Researcher: The target is an Lrp/AsnC family transcriptional regulator, or possibly one domain of it: MARNDKAPHEHARTEQVPPDGALSGKAPARIDDEIDAGIVREISANARATLSDLSTAVALSVSAVQTRLRRLEARGVITGYRAIVEPAAVGKPLAAFVEITPLDPGQPDNAPELLEHLAEIEACHSIAGDASYILFVRVASPRHLEGLIRDIRSAASVSTRTTVVLQTFYENRPILPA

The starting minibinder is: GIVYRAELEITRKKEGKSPQDEEVERIAERMREEAEKNEETGNSTPVFDLLEELLKVIPAISYRVIVIEKPLPKKN

Computed backbone of the complex, before any changes:
């Protein structure tokens, strides 16, 4: 989402923000403020929401919303913005989950680093199960899938177990529903 | 280098059969035959070509399709 700053035409809201409480440990910053939660909820539902839209939604001035939004971004609560794209429209109609297991469990466990260059891999997770990692991939065809699996095996020295997605009923739903 | 074996798990999730199930099973049997040849040829491409055919006819809600690729054991 582009940050559309509309010039504020009034200063009705106080600039006082509750003290930014430190969250314990090394965990990412957490939301513990109702207004920040409202901002995140609105943006999660519509990343094209303007500062004016958010101002109305949480009943704060545009400048107060902008300050909170910048803080949420700086603290890593909001990590990014992306368009949601129909995979078939960009030639990637076939999705699969690829579980991988190192061929030699005595070797360093660095599969995520070794696979990072493969752009077809949308997500890579370490999992608690029989396999070491599960990958989510999007490809153009079964022939493309075969080539990608070969590249995965070669790059990370793993065996693979590929579960083909036959139909997607829903995905990319807002993390905080309205 | 390393020769890989393709193994297939094509599992019907619903009981009963329909006409589509007969075509799915026909393609699945061909895929299993090609996977067995993989040990002799070292070539899994026919399995993936048949996967493309399978995906055109398989009733998505009724099946699970898994392709497993493992190296063949080395001979002592």
């Amino acid at each position: 989402m582009a940050r559309n700053d509309k010039a504020p035409h009034e200063h009705a809201r106080t600039e006082q923000v509750p003290p930014d409480g430190a969250l314990s440990g090394k965990a990412p910053a957490r939301i513990d403020d109702e207004i920040d939660a409202g901002i995140v909820r609105e943006i999660s539902a519509n990343a094209r929401a303007t500062l004016s839209d958010l101002s109305t939604a949480v009943a704060l001035s545009v400048s107060a919303v902008q300050t909170r939004l910048r803080r949420l971004e700086a603290r890593g609560v909001i990590t990014g913005y992306r368009a949601i794209v129909e995979p078939a429209a960009v030639g990637k109609p076939l999705a699969a989950f690829v579980e991988i297991t190192p061929l030699d469990p005595g070797q360093p466990d660095n599969a995520p680093e070794l696979l990072e260059h493969l752009a077809e891999i949308e997500a890579c997770h370490s999992i608690a199960g029989d396999a070491s990692y599960i990958l989510f991939v999007r490809v153009a065809s079964p022939r493309h899938l075969e080539g990608l699996i070969r590249d995965i095996r070669s790059a990370a020295s793993v065996s693979t177990r590929t579960t083909v997605v036959l139909q997607t009923f829903y995905e990319n739903r807002p993390i905080l529903p309205a | 280098g390393i020769v890989y074996r393709a193994e297939l798990e094509i599992t019907r999730k619903k009981e009963g059969k329909s006409p589509q199930d007969e075509e799915v099973e026909r393609i699945a049997e061909r895929m299993r035959e090609e996977a067995e040849k993989n040990e002799e040829t070292g070539n899994s491409t026919p399995v993936f070509d048949l996967l493309e055919e399978l995906l055109k006819v398989i009733p998505a809600i009724s099946y699970r399709v898994i392709v497993i690729e493992k190296p063949l054991p080395k001979k002592n």

Where do they meet?

Modeller: The binder's second strand pairs with target strand residues T160 to V164, while its second helix rests against the target helix running through P142 to R153. A binder loop lies near target L166. All structures and binding outcomes here are computed, with no experiment behind them.

Researcher: The first candidate combines E9→N and E69→Q. These binder glutamates form salt bridges with target R161 and R153, respectively, and E69 also pairs its backbone with T160. What happens?

Modeller: Predicted binding is essentially unchanged, so the starting design remains the incumbent. Both bridges disappear, as does binder I66's contact with T163, but Q69 keeps the backbone hydrogen bond. Neither bridge seems essential here.

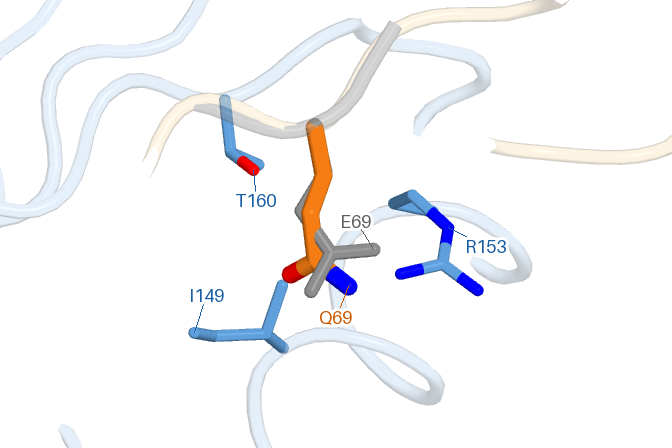
E69→Q near target I149, R153 and T160, with the old side chain gray, the new one orange and target residues blue. In every panel, a dashed line is a polar contact in that particular model; the description keeps to bonds found in a majority of the models.

Researcher: What about F48→Y with I61→E? Helical F48 sits against target P142, L145, E146 and I149, while I61, in the loop, has no lasting contact.

Modeller: Predicted affinity is much higher, and this becomes the incumbent. Y48 keeps its neighbours except I149, which binder E69 now touches, and E61 rests on target F169. Tyrosine's hydroxyl may suit a partly polar patch, and glutamate an exposed loop, but the credit cannot be divided.

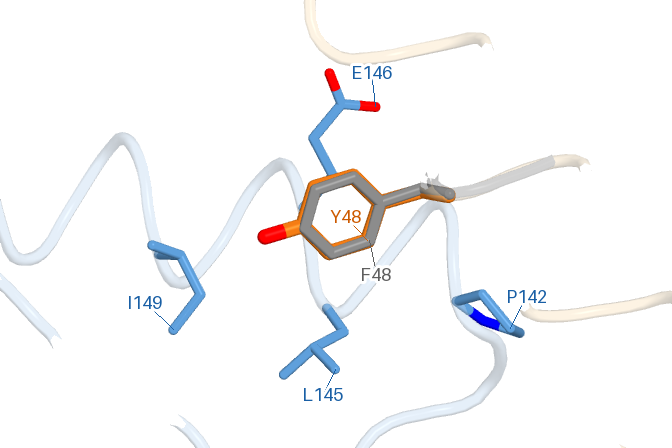
F48→Y beside target P142, L145, E146 and I149.

Researcher: In the pairing strand, I66 lies against target R161 and T163, and V67 shares a backbone hydrogen bond with T162. How do I66→Q and V67→Y fare?

Modeller: Together they are predicted to impair binding. Q66 hydrogen-bonds to T163 but leaves R161, Y67 preserves the backbone pairing, and E69 loses I149. Both original residues are beta-branched, a shape that favors strands, so replacing them may cost more than the added bond returns.

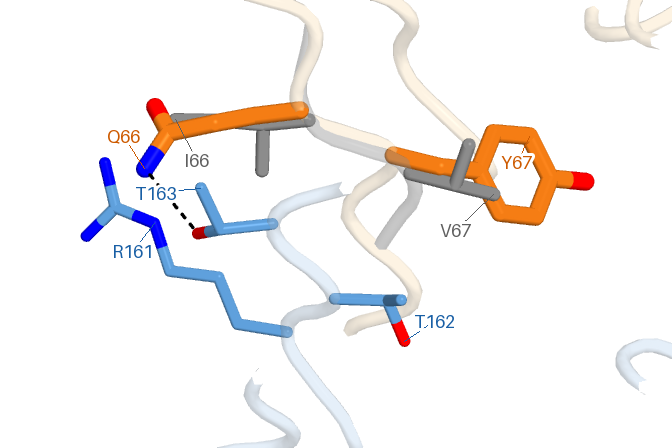
I66→Q and V67→Y opposite target R161, T162 and T163.

Researcher: Take Y48→K with E61→D, where Y48 touches target P142, L145 and E146, and E61 touches F169.

Modeller: Computed binding goes down sharply. The binder has no reliable placement, so new contacts cannot be described. Losing the ring or shortening the acid could be responsible.

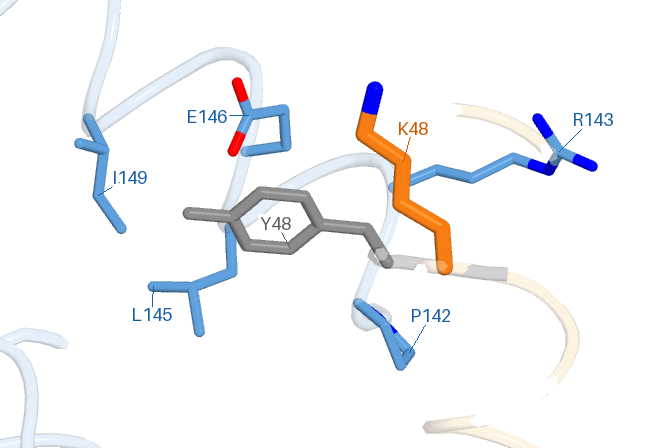
Y48→K near target P142, R143, L145, E146 and I149.

Researcher: And Y48→K alone, replacing the ring on that same helical patch?

Modeller: Predicted binding is greatly reduced, again with an uncertain placement, so this substitution is sufficient for a large loss. Lysine could in principle pair with target E146, but it probably cannot cover P142 and L145 as a ring does.

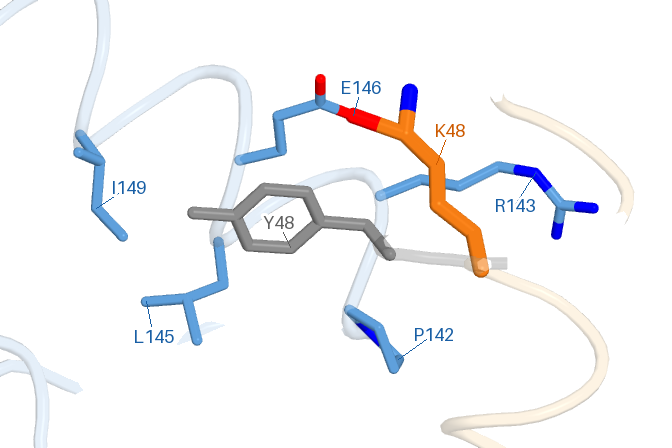
The single substitution Y48→K by target P142, L145 and E146.

Researcher: Binder A60, in the loop, touches target L166. What does A60→F do?

Modeller: It is predicted to destabilize the complex. F60 reaches Q167 and F169 as well as L166, but binder V65 loses its own contact with L166. The ring may be displacing useful packing.

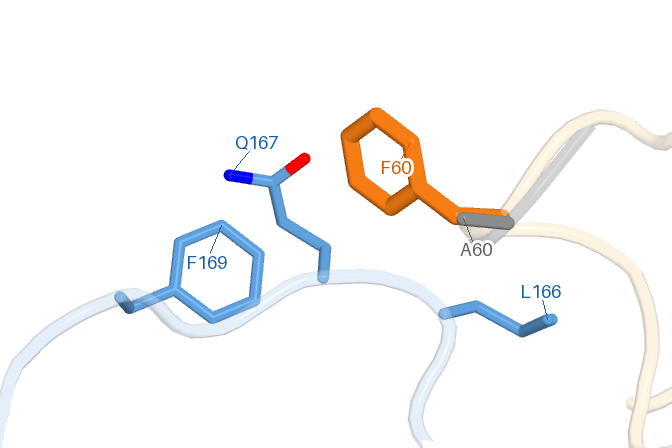
A60→F alongside target L166, Q167 and F169.

Researcher: How about I66→V, at the strand position facing target R161 and T163?

Modeller: Computed binding goes up, making this the incumbent. V66 touches the same residues, so the contacts offer no explanation. Valine keeps the beta branch with one carbon fewer and may simply fit more easily.

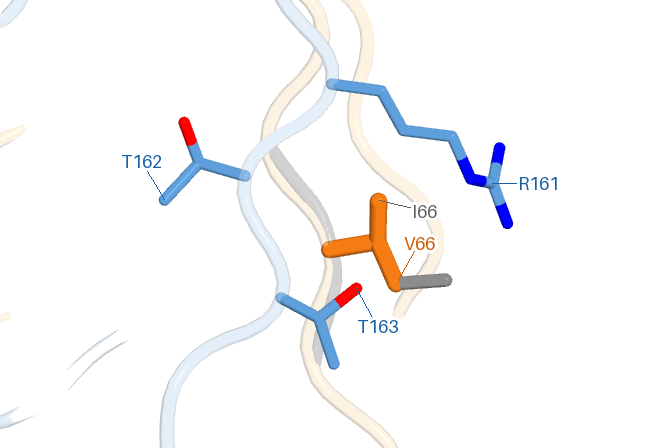
I66→V across from target R161, T162 and T163.

Researcher: A6, in the binder's first strand, makes no persistent contact with the target. What follows from A6→Q?

Modeller: The substitution is predicted to improve binding and is carried forward. Q6 has no stable contact either, and E69 moves off I149. The interface does not account for the gain, which might arise within the binder's own fold.

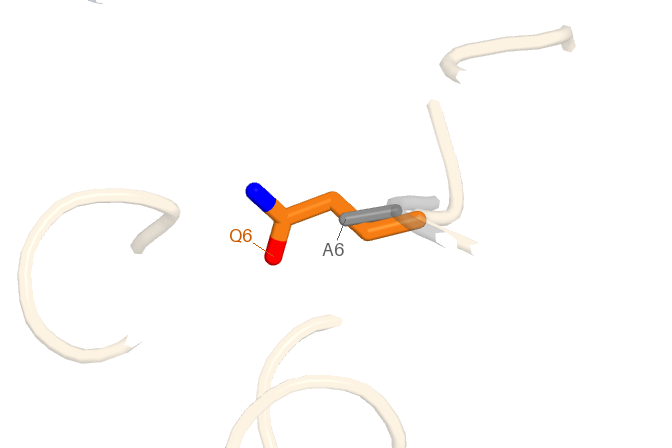
A6→Q, with no target residue near enough to be drawn.

Researcher: Binder V65 pairs its backbone with target V164 and nestles against V164 and L166. What about V65→L?

Modeller: Predicted affinity is lower, although L65 retains the hydrogen bond and both neighbours. Leucine is just as hydrophobic but longer and without the beta branch, so shape or strand preference is the likely cause.

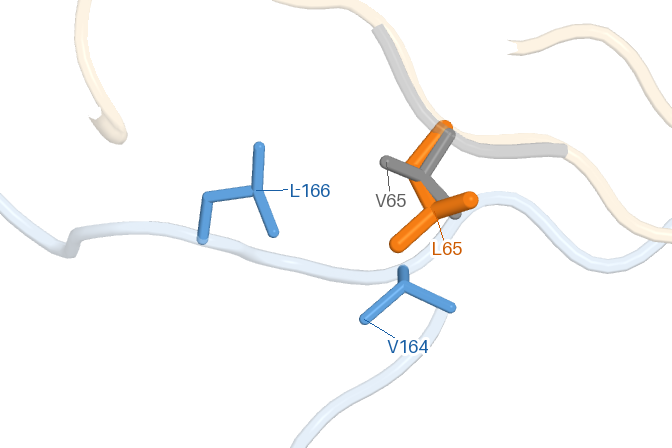
V65→L next to target V164 and L166.

Researcher: Consider Y48→R, at the ring lying over target P142, L145 and E146.

Modeller: Computed binding falls steeply, and no dependable arrangement emerges. Like lysine, arginine puts a flexible, positively charged chain where the patch appears to want an aromatic ring. Nearby target R143 might also repel it.

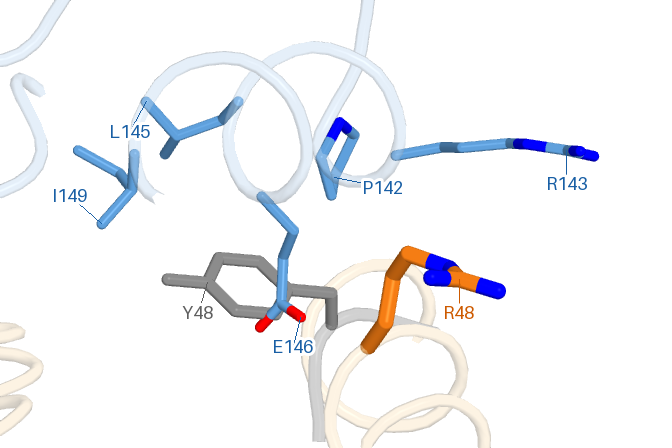
Y48→R near target P142, R143, L145, E146 and I149.

Researcher: What if E9→D accompanies E61→F? E9 forms the salt bridge to target R161, and E61 leans on F169.

Modeller: The pair is predicted to impair binding severely. The shorter D9 loses the bridge, while F61 still touches F169. Losing that bridge was tolerated in the first candidate, which casts suspicion on F61, though neither substitution is isolated.

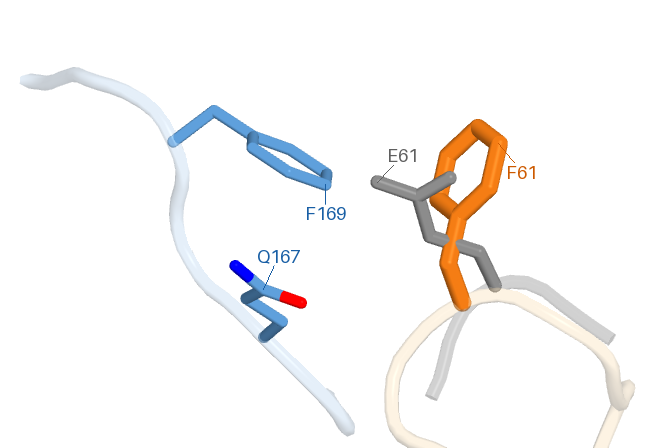
E61→F beside target Q167 and F169.

Researcher: In the incumbent, E69 lies along target R153, forms a salt bridge with it and pairs its backbone with T160. How does E69→I compare?

Modeller: Predicted binding is reduced. I69 keeps the packing and backbone bond but cannot form the bridge, and added contacts from binder Y4 to L103 and S44 to E146 do not compensate. Since uncharged glutamine was tolerated in the first candidate, the problem may be lost polarity more than lost charge.

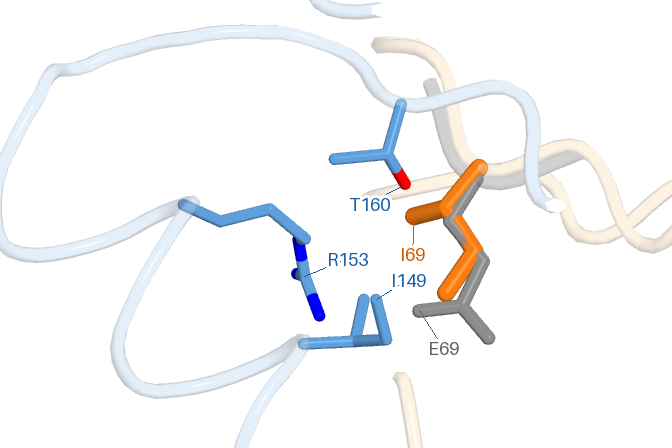
E69→I among target I149, R153 and T160.

Researcher: And E69→D, at that same position facing R153 and T160?

Modeller: Predicted affinity is about the same, so the incumbent keeps E69. D69 preserves the bridge, packing and backbone pairing and adds a hydrogen bond to T160, while binder E61 loses F169. Either acid seems to suit this spot.

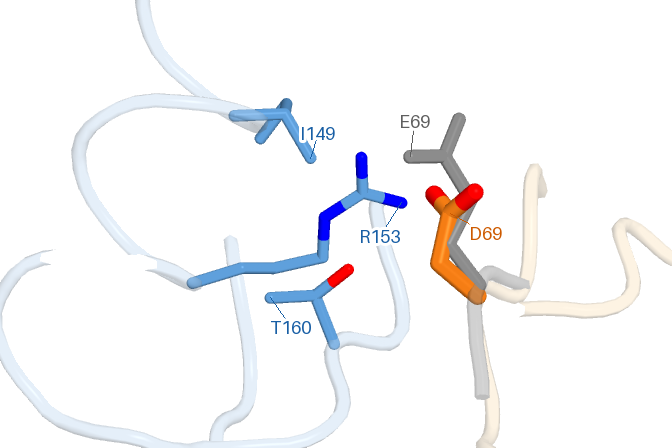
E69→D by target I149, R153 and T160.

Researcher: Suppose E52→F joins E69→R. Helical E52 touches target P142, and E69 is the partner of R153.

Modeller: They are predicted to destabilize the complex strongly. F52 stays on P142 and R69 keeps the backbone bond, but R69 now presses a positive charge against R153. Repulsion is a plausible cause, though F52 may contribute.

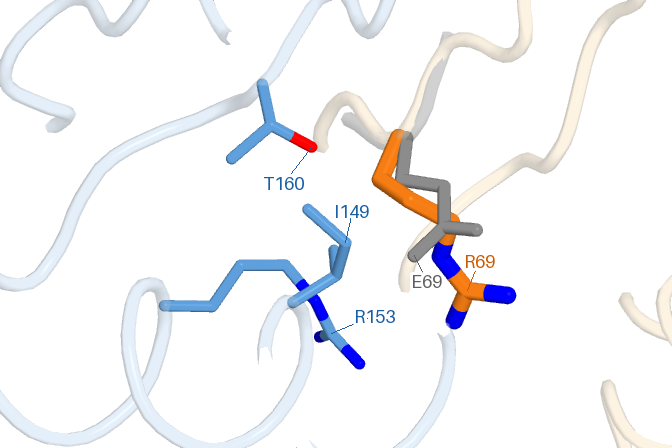
E69→R near target I149, R153 and T160.

Researcher: What does E61→Y do, where the loop glutamate meets target F169?

Modeller: Computed binding goes down. Y61 still touches F169, but bringing two rings together apparently does not make up for removing the acid.

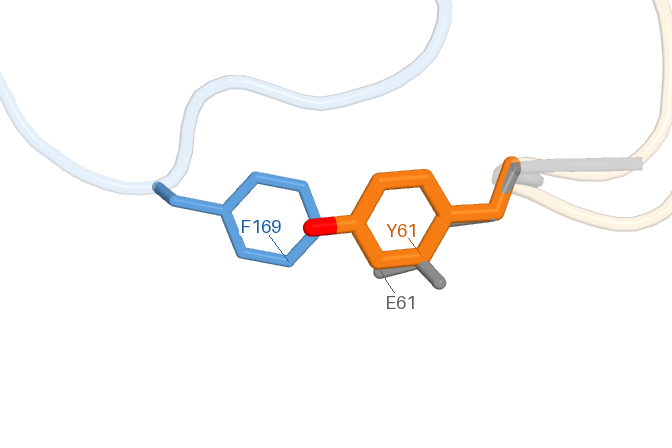
E61→Y beside target F169.

Researcher: Y4, in the binder's first strand, rests on target R153 and hydrogen-bonds to the backbone of V158. How about Y4→L?

Modeller: Predicted binding is largely unchanged, and Y4 stays. L4 keeps R153 but loses the hydrogen bond. Binder K70 and P71 gain contact with S159, and P71 with R153, which may offset the loss.

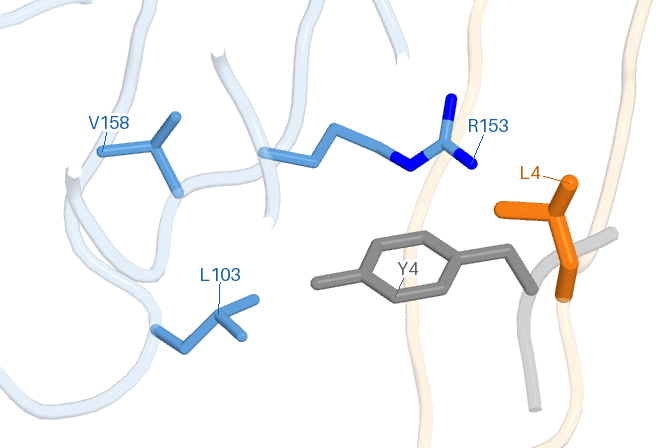
Y4→L among target L103, R153 and V158.

Researcher: And E61→L, replacing the glutamate against target F169?

Modeller: Predicted affinity is far lower, even though L61 also touches F169. Contacts alone do not explain this. Taken with the tyrosine and phenylalanine candidates, it suggests that this loop position prefers a charged or strongly polar side chain to a hydrophobic one.

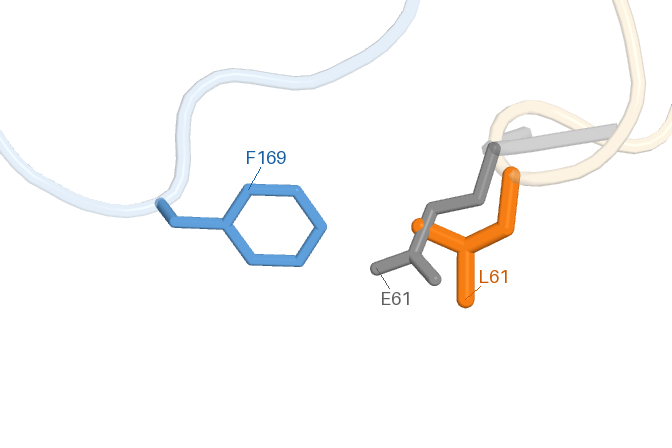
E61→L next to target F169.

Researcher: Which design comes out best overall?

Modeller: The incumbent carrying A6→Q, F48→Y, I61→E and I66→V. Its modelled interface is confident, and its predicted binding is greatly improved over the start. Its sequence is: GIVYRQELEITRKKEGKSPQDEEVERIAERMREEAEKNEETGNSTPVYDLLEELLKVIPAESYRVVVIEKPLPKKN

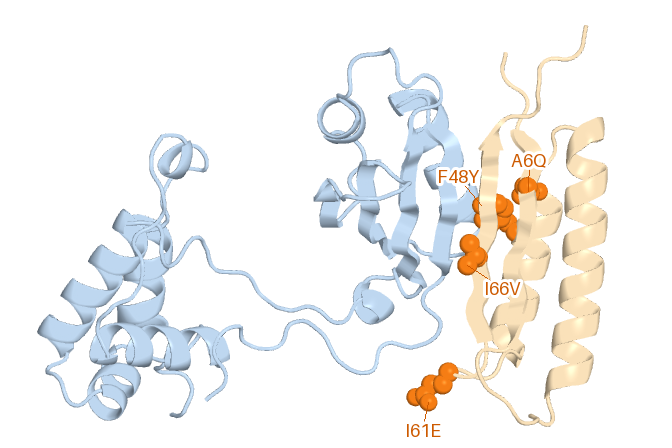
The whole final complex, with the target pale blue, the binder pale orange and side chains that differ from the start as orange spheres.

Researcher: What does this target want from a binder?

Modeller: The predictions favor a strand paired with target T160, T162 and V164, beside a helix covering P142, L145 and E146. In that helix, binder position 48 calls for an aromatic ring, tyrosine in the best design, and rejects lysine and arginine. Binder S44, T45 and D49 supply polar contacts to R143, E146 and R150, though their importance is untested.

Along the binder strand, the predictions favor compact, beta-branched valines at 65 and 66. Position 69, facing target R153, accepts either acid and apparently glutamine, whereas isoleucine and probably a positive charge are best avoided. In the loop, they favor small alanine over phenylalanine at 60, and glutamate over leucine or aromatic rings at 61. Away from the interface, glutamine is preferred to alanine at 6. Extra bulk or extra contact with the target does not by itself raise predicted affinity.